Mutating a minibinder against a putative pre-16S rRNA nuclease

The target, a putative pre-16S rRNA nuclease or one domain of it: MPDSMSHQMIMAFDFGTQKMGIAIGQAAIESSTPLALFPMKDGIPDWNQLLKIVKEWQPTLFLVGLPLNMDDSESELSARARKFARRLRHQTNITTWMVDERLTTREARDELESYQEQGRAKKIAADSIAASLLIQSWYRAPQGVQP

The starting binder, 70 residues long: QDYDVTILAGLRAVLEEHRRRLEALERETEGPTFHDDPERAERVASEMEYLRESIEQLEAKIARRERALR

In silico complex, binder last:
Amino acid sequence: MPDSMSHQMIMAFDFGTQKMGIAIGQAAIESSTPLALFPMKDGIPDWNQLLKIVKEWQPTLFLVGLPLNMDDSESELSARARKFARRLRHQTNITTWMVDERLTTREARDELESYQEQGRAKKIAADSIAASLLIQSWYRAPQGVQP
Amino acid sequence: QDYDVTILAGLRAVLEEHRRRLEALERETEGPTFHDDPERAERVASEMEYLRESIEQLEAKIARRERALR
Repeated sequence: MPDSMSHQMIMAFDFGTQKMGIAIGQAAIESSTPLALFPMKDGIPDWNQLLKIVKEWQPTLFLVGLPLNMDDSESELSARARKFARRLRHQTNITTWMVDERLTTREARDELESYQEQGRAKKIAADSIAASLLIQSWYRAPQGVQP
Repeated sequence: QDYDVTILAGLRAVLEEHRRRLEALERETEGPTFHDDPERAERVASEMEYLRESIEQLEAKIARRERALR
């Protein structure tokens, strides 16, 4: 099936107030690669520098993790992640989805870790690995909500 | 400055992943039953073509950025 989605470049974010993981994926081959651990100052990035990373990869889709409490409720961190995602969408005019961080599975994490170990992936902080798992979850089932 | 180094490291990480994937697909094409599924064979050929082009573009980007850092 020809699918315009198969040519998408996906950039995903594991939001945090001190640091944020970033990953990139190319839907044509269903790839998912941790890119960076980006510094955050109380949940706010240096937007000029973040936009340089965005420009390098020219993504067509953003995924931002939505951290939920164990009882499915949203937290203050959830609200801040949504605010970051809205600002990201505004700055770039790129389609942006919040993705429930609990959609990543143990099987997906195990598979990604196996590939990283085989490729001798350097010490990329766990947050950028978590961001790449959001992309894997999206390939399995694209499920998101508006920021 | 630090973001230039970060961008270059990210490009290298994707390049390495694409090279590994291309090599794995090349090995699959050498398997004794590879041609038994023509839809799979066509998908693999398309992915290999995409990967070869992506690798070439990444190599060019990396080379340009390395020159700019000198």

The target's site combines a helical face (Q49, K52, I53, E56, W57), strand residues (including Q26, T33, L35, F38, P39) and a loop carrying A28 and I29. The binder meets it with two helices. All structures and binding outcomes here are predictions, with no measurements behind them. Each step mutates the baseline, the best binder so far, and is compared with it.

Q: The binder's D2, in the loop before helix 1, makes no lasting target contact. What does D2→N do?

A: Predicted binding is essentially unchanged. N2 also stays clear of the target, so the lost charge probably matters little. The baseline stays.

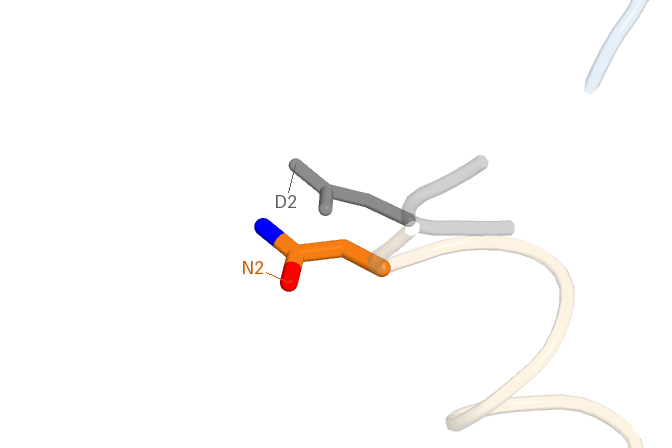
D2→N, with no target residue close enough to draw; close-ups show the old side chain in gray, the new in orange and target residues in blue. Here and below, any dashes link polar atoms that lie close in one sampled model; the text counts only contacts that most of the models share.

Q: V14, in helix 1, rests against the target's T33 and W57. How does V14→Q fare?

A: Predicted binding is greatly reduced. Q14 meets target I24 and hydrogen-bonds to W57, but the binder's H18 loses its hydrogen bond to Q26 and its L58 leaves W57. A long polar side chain seems to disturb a spot suited to compact valine.

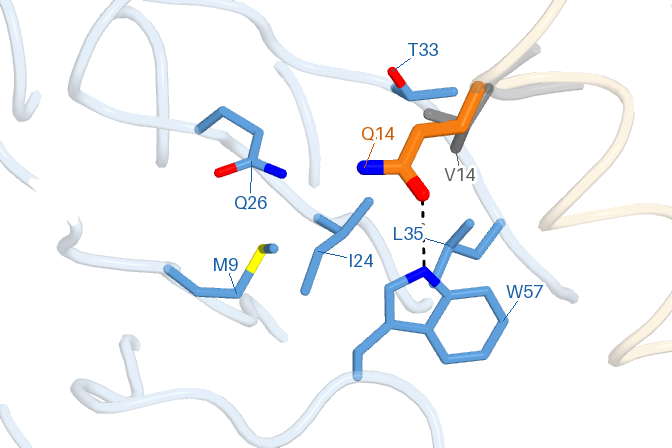
V14→Q among target M9, I24, Q26, T33, L35 and W57.

Q: A68, late in helix 2, lies away from the target. What follows from A68→I?

A: Predicted binding stays about level. I68 finds no partner, so its added bulk has nothing to bury. The mutation is not kept.

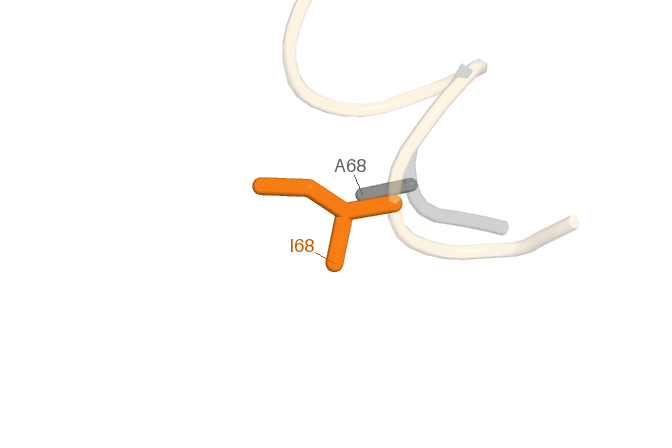
A68→I, with no target residue near enough to show.

Q: In helix 1, Y3 contacts target F38, P39 and Q49, V14 contacts T33 and W57, and R20 has no stable partner. What about Y3→Q/V14→I/R20→Q?

A: The binder is predicted to bind far more weakly, with no reliable bound arrangement. Losing the ring at 3 or crowding position 14 could be responsible, but the mutations cannot be separated.

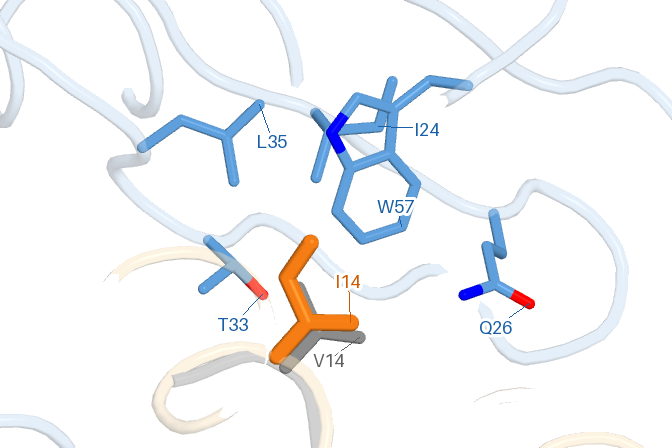
V14→I, overlaid on the earlier pose, near target I24, Q26, T33, L35 and W57.

Q: S54, in helix 2, only grazes the target's Q26. What is the effect of S54→Y?

A: Predicted binding is reduced. Y54 lies against Q26 and hydrogen-bonds to it, while the binder's H18 loses its own bond there. The ring may be too bulky for this space.

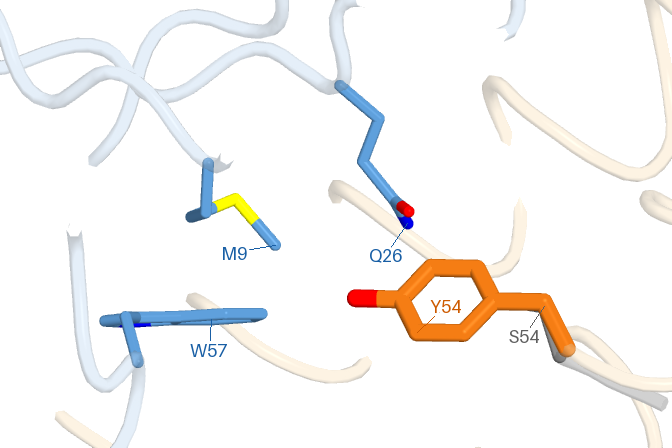
S54→Y beside target M9, Q26 and W57.

Q: Y3 touches target F38, P39 and Q49, S54 grazes Q26, and R65 in helix 2 forms a salt bridge with E56. How does Y3→I/S54→A/R65→Y compare?

A: Predicted binding is improved, and this becomes the baseline. I3 nestles against target Q49, K52 and I53, A54 makes no lasting contact, and Y65 lies against E56 and hydrogen-bonds to it. The binder's H18 loses its hold on Q26 and I29, and its Y50 leaves A28. Closer nonpolar packing on the target helix may contribute, though this step cannot apportion credit.

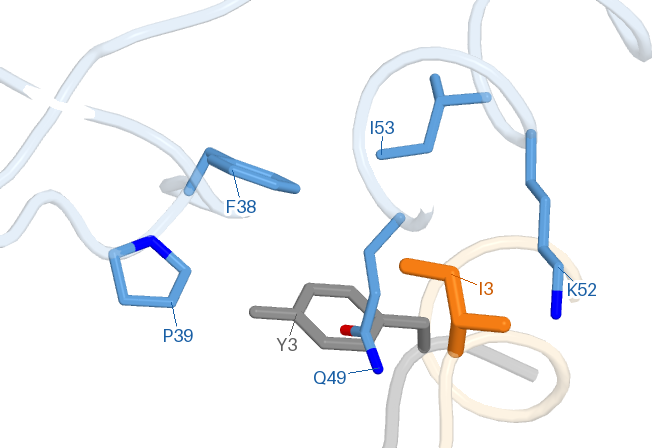
Y3→I with target F38, P39, Q49, K52 and I53.

Q: I3 now sits against the target's Q49, K52 and I53. What does I3→Q do?

A: Predicted binding drops sharply, and no trustworthy pose emerges. A polar amide probably cannot replace isoleucine against I53 and the hydrocarbon stems of its neighbors.

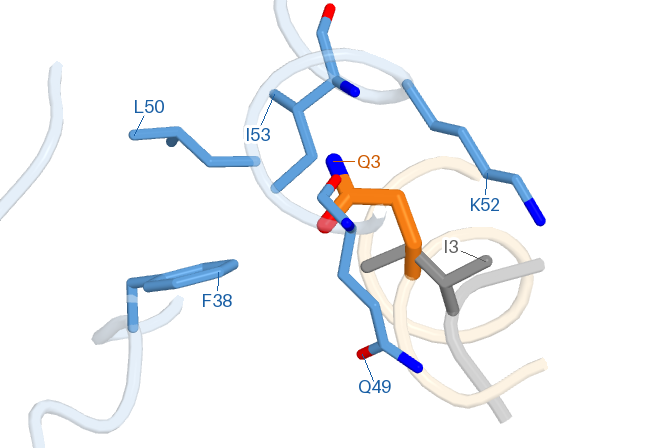
I3→Q, overlaid on the earlier pose, near target F38, Q49, L50, K52 and I53.

Q: L11 in helix 1 contacts target E56 and W57, V14 contacts T33 and W57, and Y65 hydrogen-bonds to E56. What comes of L11→Q/V14→G/Y65→F?

A: Much weaker binding is predicted, without a dependable pose. The mutations strip nonpolar cover from W57 and remove the hydroxyl that bonds to E56; any of these losses might contribute.

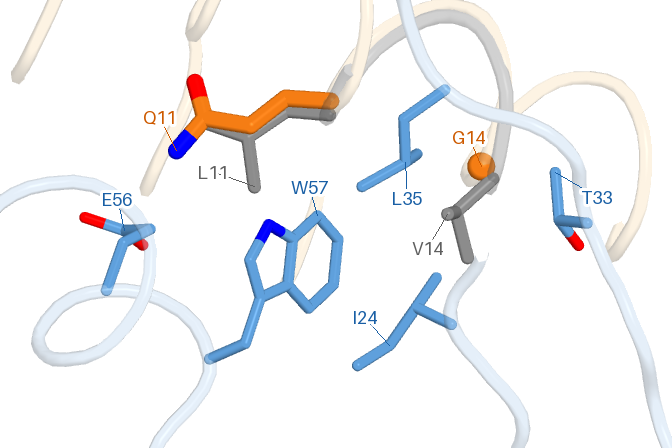
V14→G and L11→Q, overlaid on the earlier pose, with target I24, T33, L35, E56 and W57.

Q: I3 contacts target Q49, K52 and I53. Further along helix 1, G10 brushes L35 and W57, and E17 brushes S31 and T33. How does I3→L/G10→D/E17→G fare?

A: Predicted binding is about the same, so the baseline stands. L3 keeps isoleucine's partners, D10 meets target L35 and hydrogen-bonds to the A36 backbone, and G17 has no partner. The binder's D4 gains a salt bridge to K52, while its R21 loses a hydrogen bond to the I29 backbone. Leucine appears acceptable, and the gains and losses may cancel.

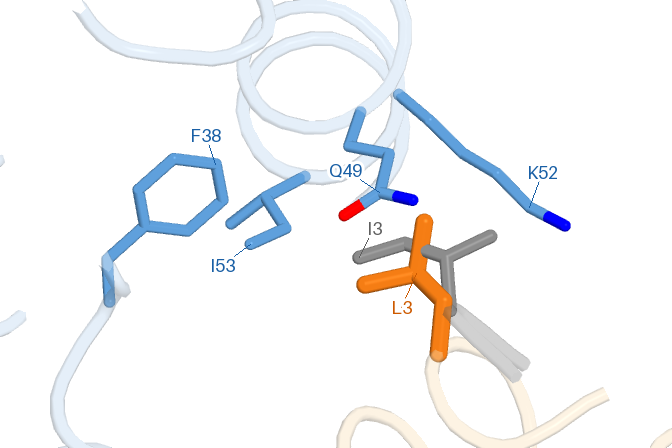
I3→L against target F38, Q49, K52 and I53.

Q: In helix 1, G10 grazes target L35 and W57, H18 grazes I29 and S31, and R21 lies against I29 and hydrogen-bonds to its backbone. What about G10→I/H18→F/R21→E?

A: Predicted binding is greatly reduced, leaving no credible pose. Isoleucine may crowd the space glycine leaves, and glutamate cannot donate arginine's hydrogen bond, but no mutation is isolated.

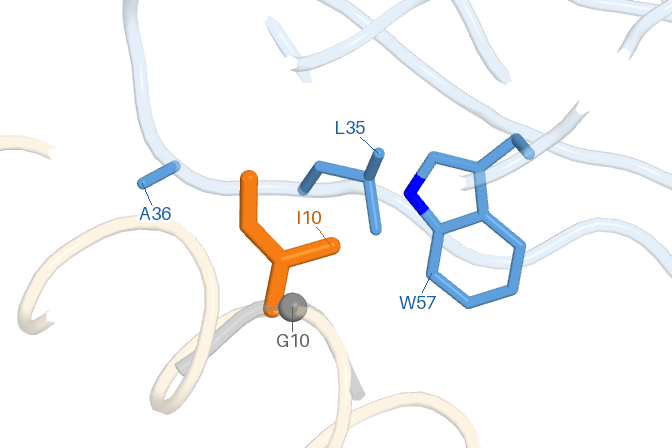
G10→I, overlaid on the earlier pose, near target L35, A36 and W57.

Q: L11 lies against the target's E56 and W57. What happens with L11→F?

A: Predicted binding barely moves, and the baseline stays. F11 keeps the same partners, suggesting room for another large hydrophobic side chain. The binder's D4 gains a salt bridge to K52 as its K61 loses one to E56.

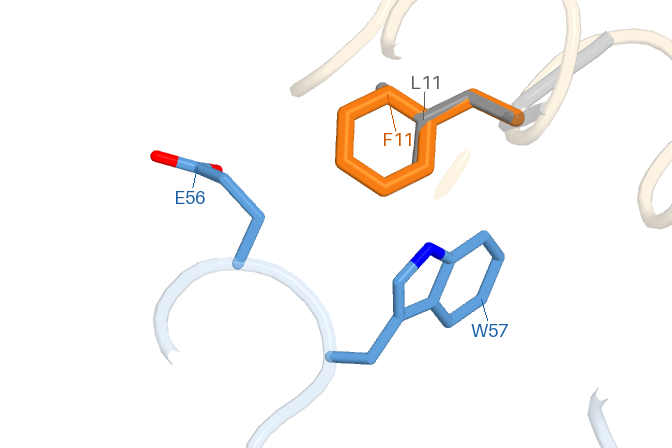
L11→F beside target E56 and W57.

Q: V14 contacts target T33 and W57, R21 holds I29, and Y65 bonds to E56. What does V14→R/R21→H/Y65→M do?

A: The binder is predicted to bind far more weakly, and its placement is uncertain. A long charged residue at 14 is a plausible cause, given the glutamine result, though the other mutations may share responsibility.

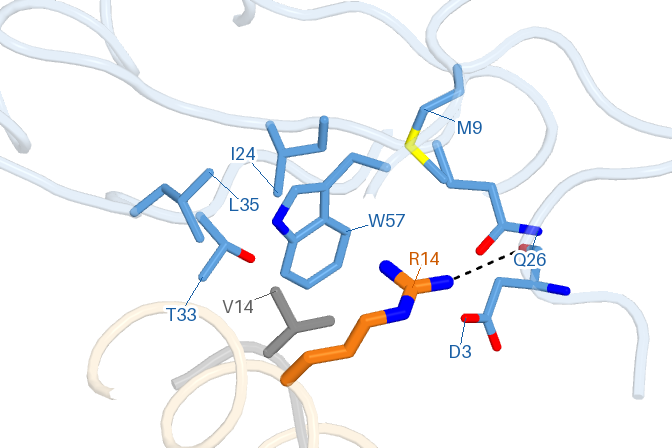
V14→R among target D3, M9, I24, Q26, T33, L35 and W57.

Q: E47, in helix 2, rests on the target's I29. How does E47→Q compare?

A: Predicted binding is reduced. The binder adopts a different pose, with Q47 hydrogen-bonding to target E56 and touching W57. The original contact does not explain why so small a change moves it.

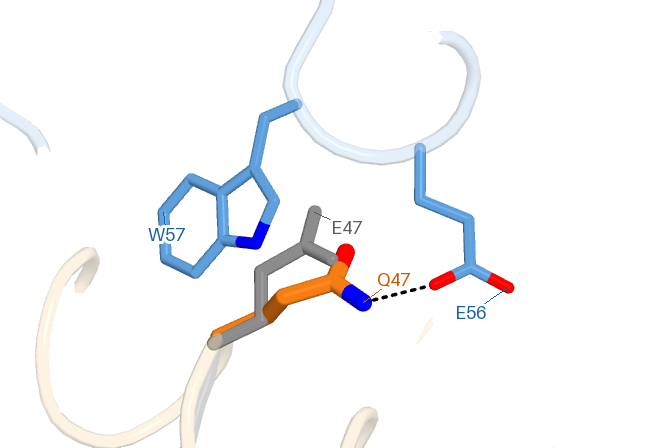
E47→Q with target E56 and W57, the old binder overlaid on the new pose.

Q: L51, a turn further along, also contacts target I29. What follows from L51→V?

A: Predicted binding is roughly unchanged. V51 still reaches I29, so a smaller hydrophobic residue seems sufficient, although the binder's Y65 loses its packing against E56. The baseline keeps leucine.

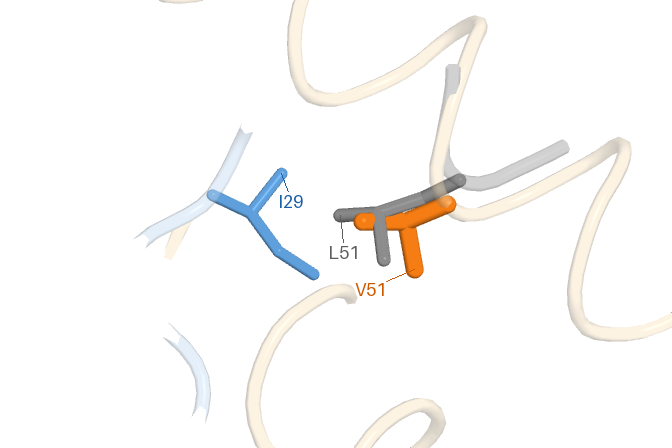
L51→V next to target I29.

Q: I3 contacts target Q49, K52 and I53. What does I3→Y, restoring the starting residue, do?

A: The binder is predicted to bind more weakly. Y3 touches target F38 and Q49 but misses K52 and I53, and the binder's I7 loses K52. An aliphatic side chain apparently fits this helix better, suggesting that Y3→I contributed to the earlier predicted gain.

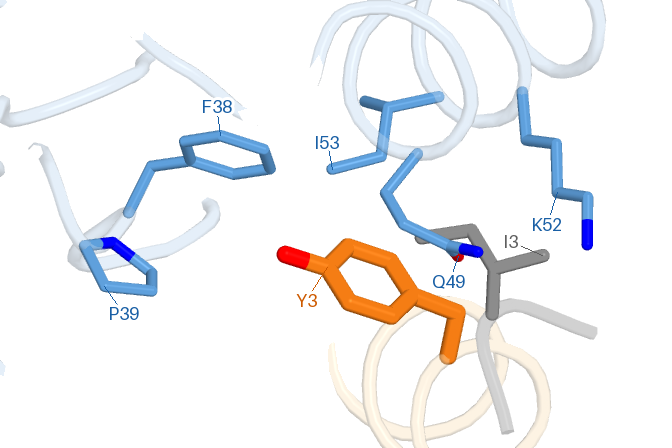
I3→Y with target F38, P39, Q49, K52 and I53.

Q: L11 contacts the target's E56 and W57. What is the effect of L11→E?

A: Predicted binding falls steeply, and no convincing pose remains. Glutamate would put a negative charge beside E56 and remove the hydrophobic cover that leucine or phenylalanine gives W57, a likely double penalty.

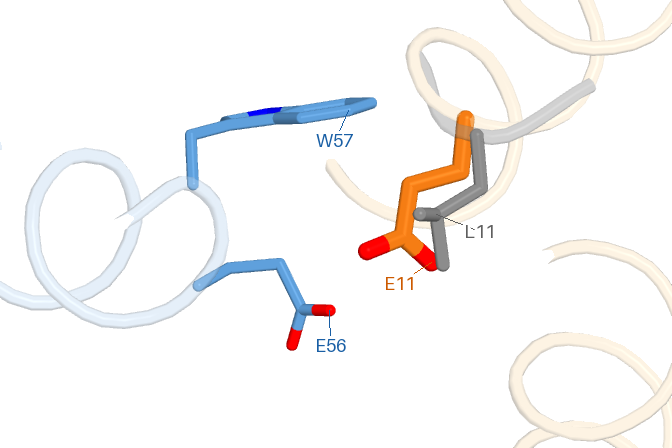
L11→E, overlaid on the earlier pose, beside target E56 and W57.

Q: Q1, in the binder's opening loop, only skims target Q49. How does Q1→M fare?

A: Tighter binding is predicted, and this becomes the baseline. M1 lies against target F38, P39 and Q49, and its backbone hydrogen-bonds to Q49. The flexible nonpolar side chain probably covers the patch vacated when Y3 became isoleucine. The gain comes despite the binder's R20 nearing the like-charged R120.

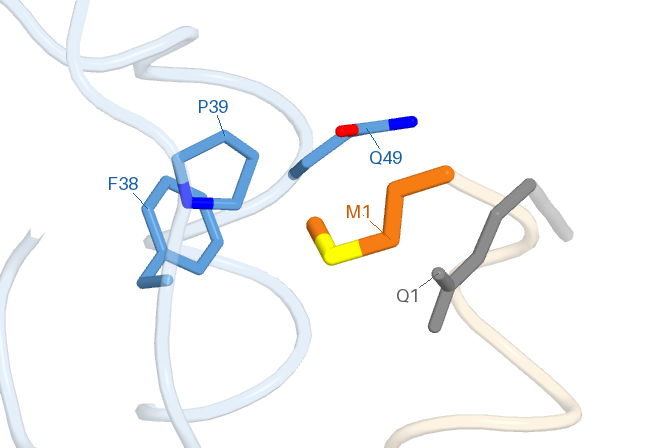
Q1→M with target F38, P39 and Q49.

Q: In helix 1, A9 has no lasting partner and A13 grazes target T33 and P34; in helix 2, E47 contacts I29. What comes of A9→I/A13→T/E47→I?

A: Predicted binding is about unchanged, and the baseline stays. I9 finds no partner, T13 only brushes target T33, P34 and I124, and I47 still meets I29. The binder's M1 loses F38, P39 and its hydrogen bond, so either something compensates or those contacts are not essential.

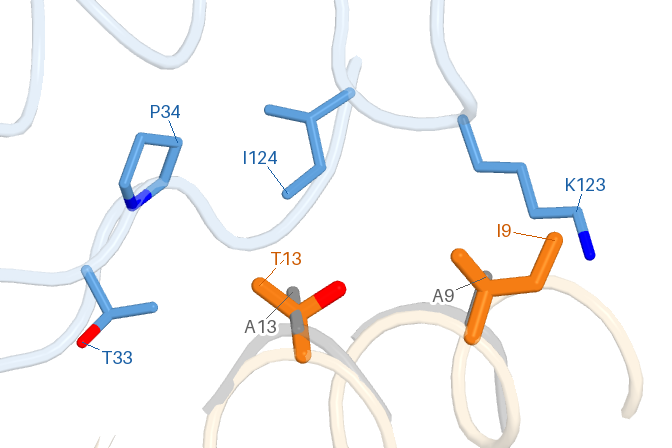
A13→T and A9→I near target T33, P34, K123 and I124.

The best design carries Q1→M/Y3→I/S54→A/R65→Y. It has a confidently modelled interface and is predicted to bind far more tightly than the start.

Its sequence: MDIDVTILAGLRAVLEEHRRRLEALERETEGPTFHDDPERAERVASEMEYLREAIEQLEAKIARYERALR

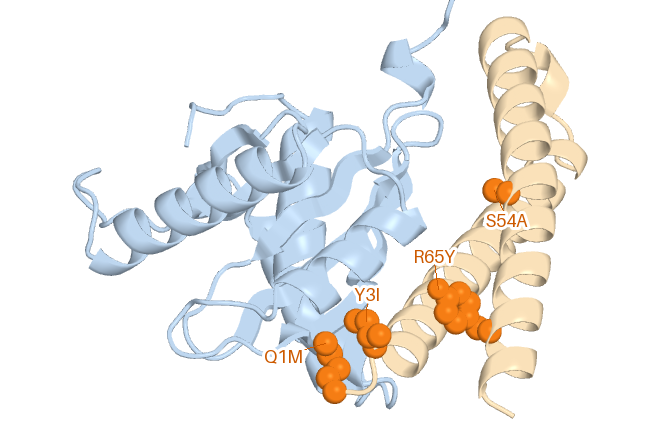
The final complex, with the target in pale blue, the binder in pale orange and side chains that differ from the start as orange spheres.

The predictions favor a nonpolar stripe along the binder's helix 1: methionine at 1 by target F38 and P39, isoleucine or perhaps leucine at 3 against Q49, K52 and I53, leucine or phenylalanine at 11 against W57, and compact valine at 14 between T33 and W57. The binder's I7 and L58 extend this packing but are never varied. Around it, the binder's R21, E47 and L51 (or valine) meet target I29, its Y50 hydrogen-bonds to Q26, and its K61 and Y65 engage E56.

The predictions disfavor glutamine or tyrosine at binder position 3, glutamate at 11, glutamine at 14 or 47, and tyrosine at 54. Mutations away from the target, as at 2 and 68, offer little, and a new hydrogen bond does not by itself improve predicted binding.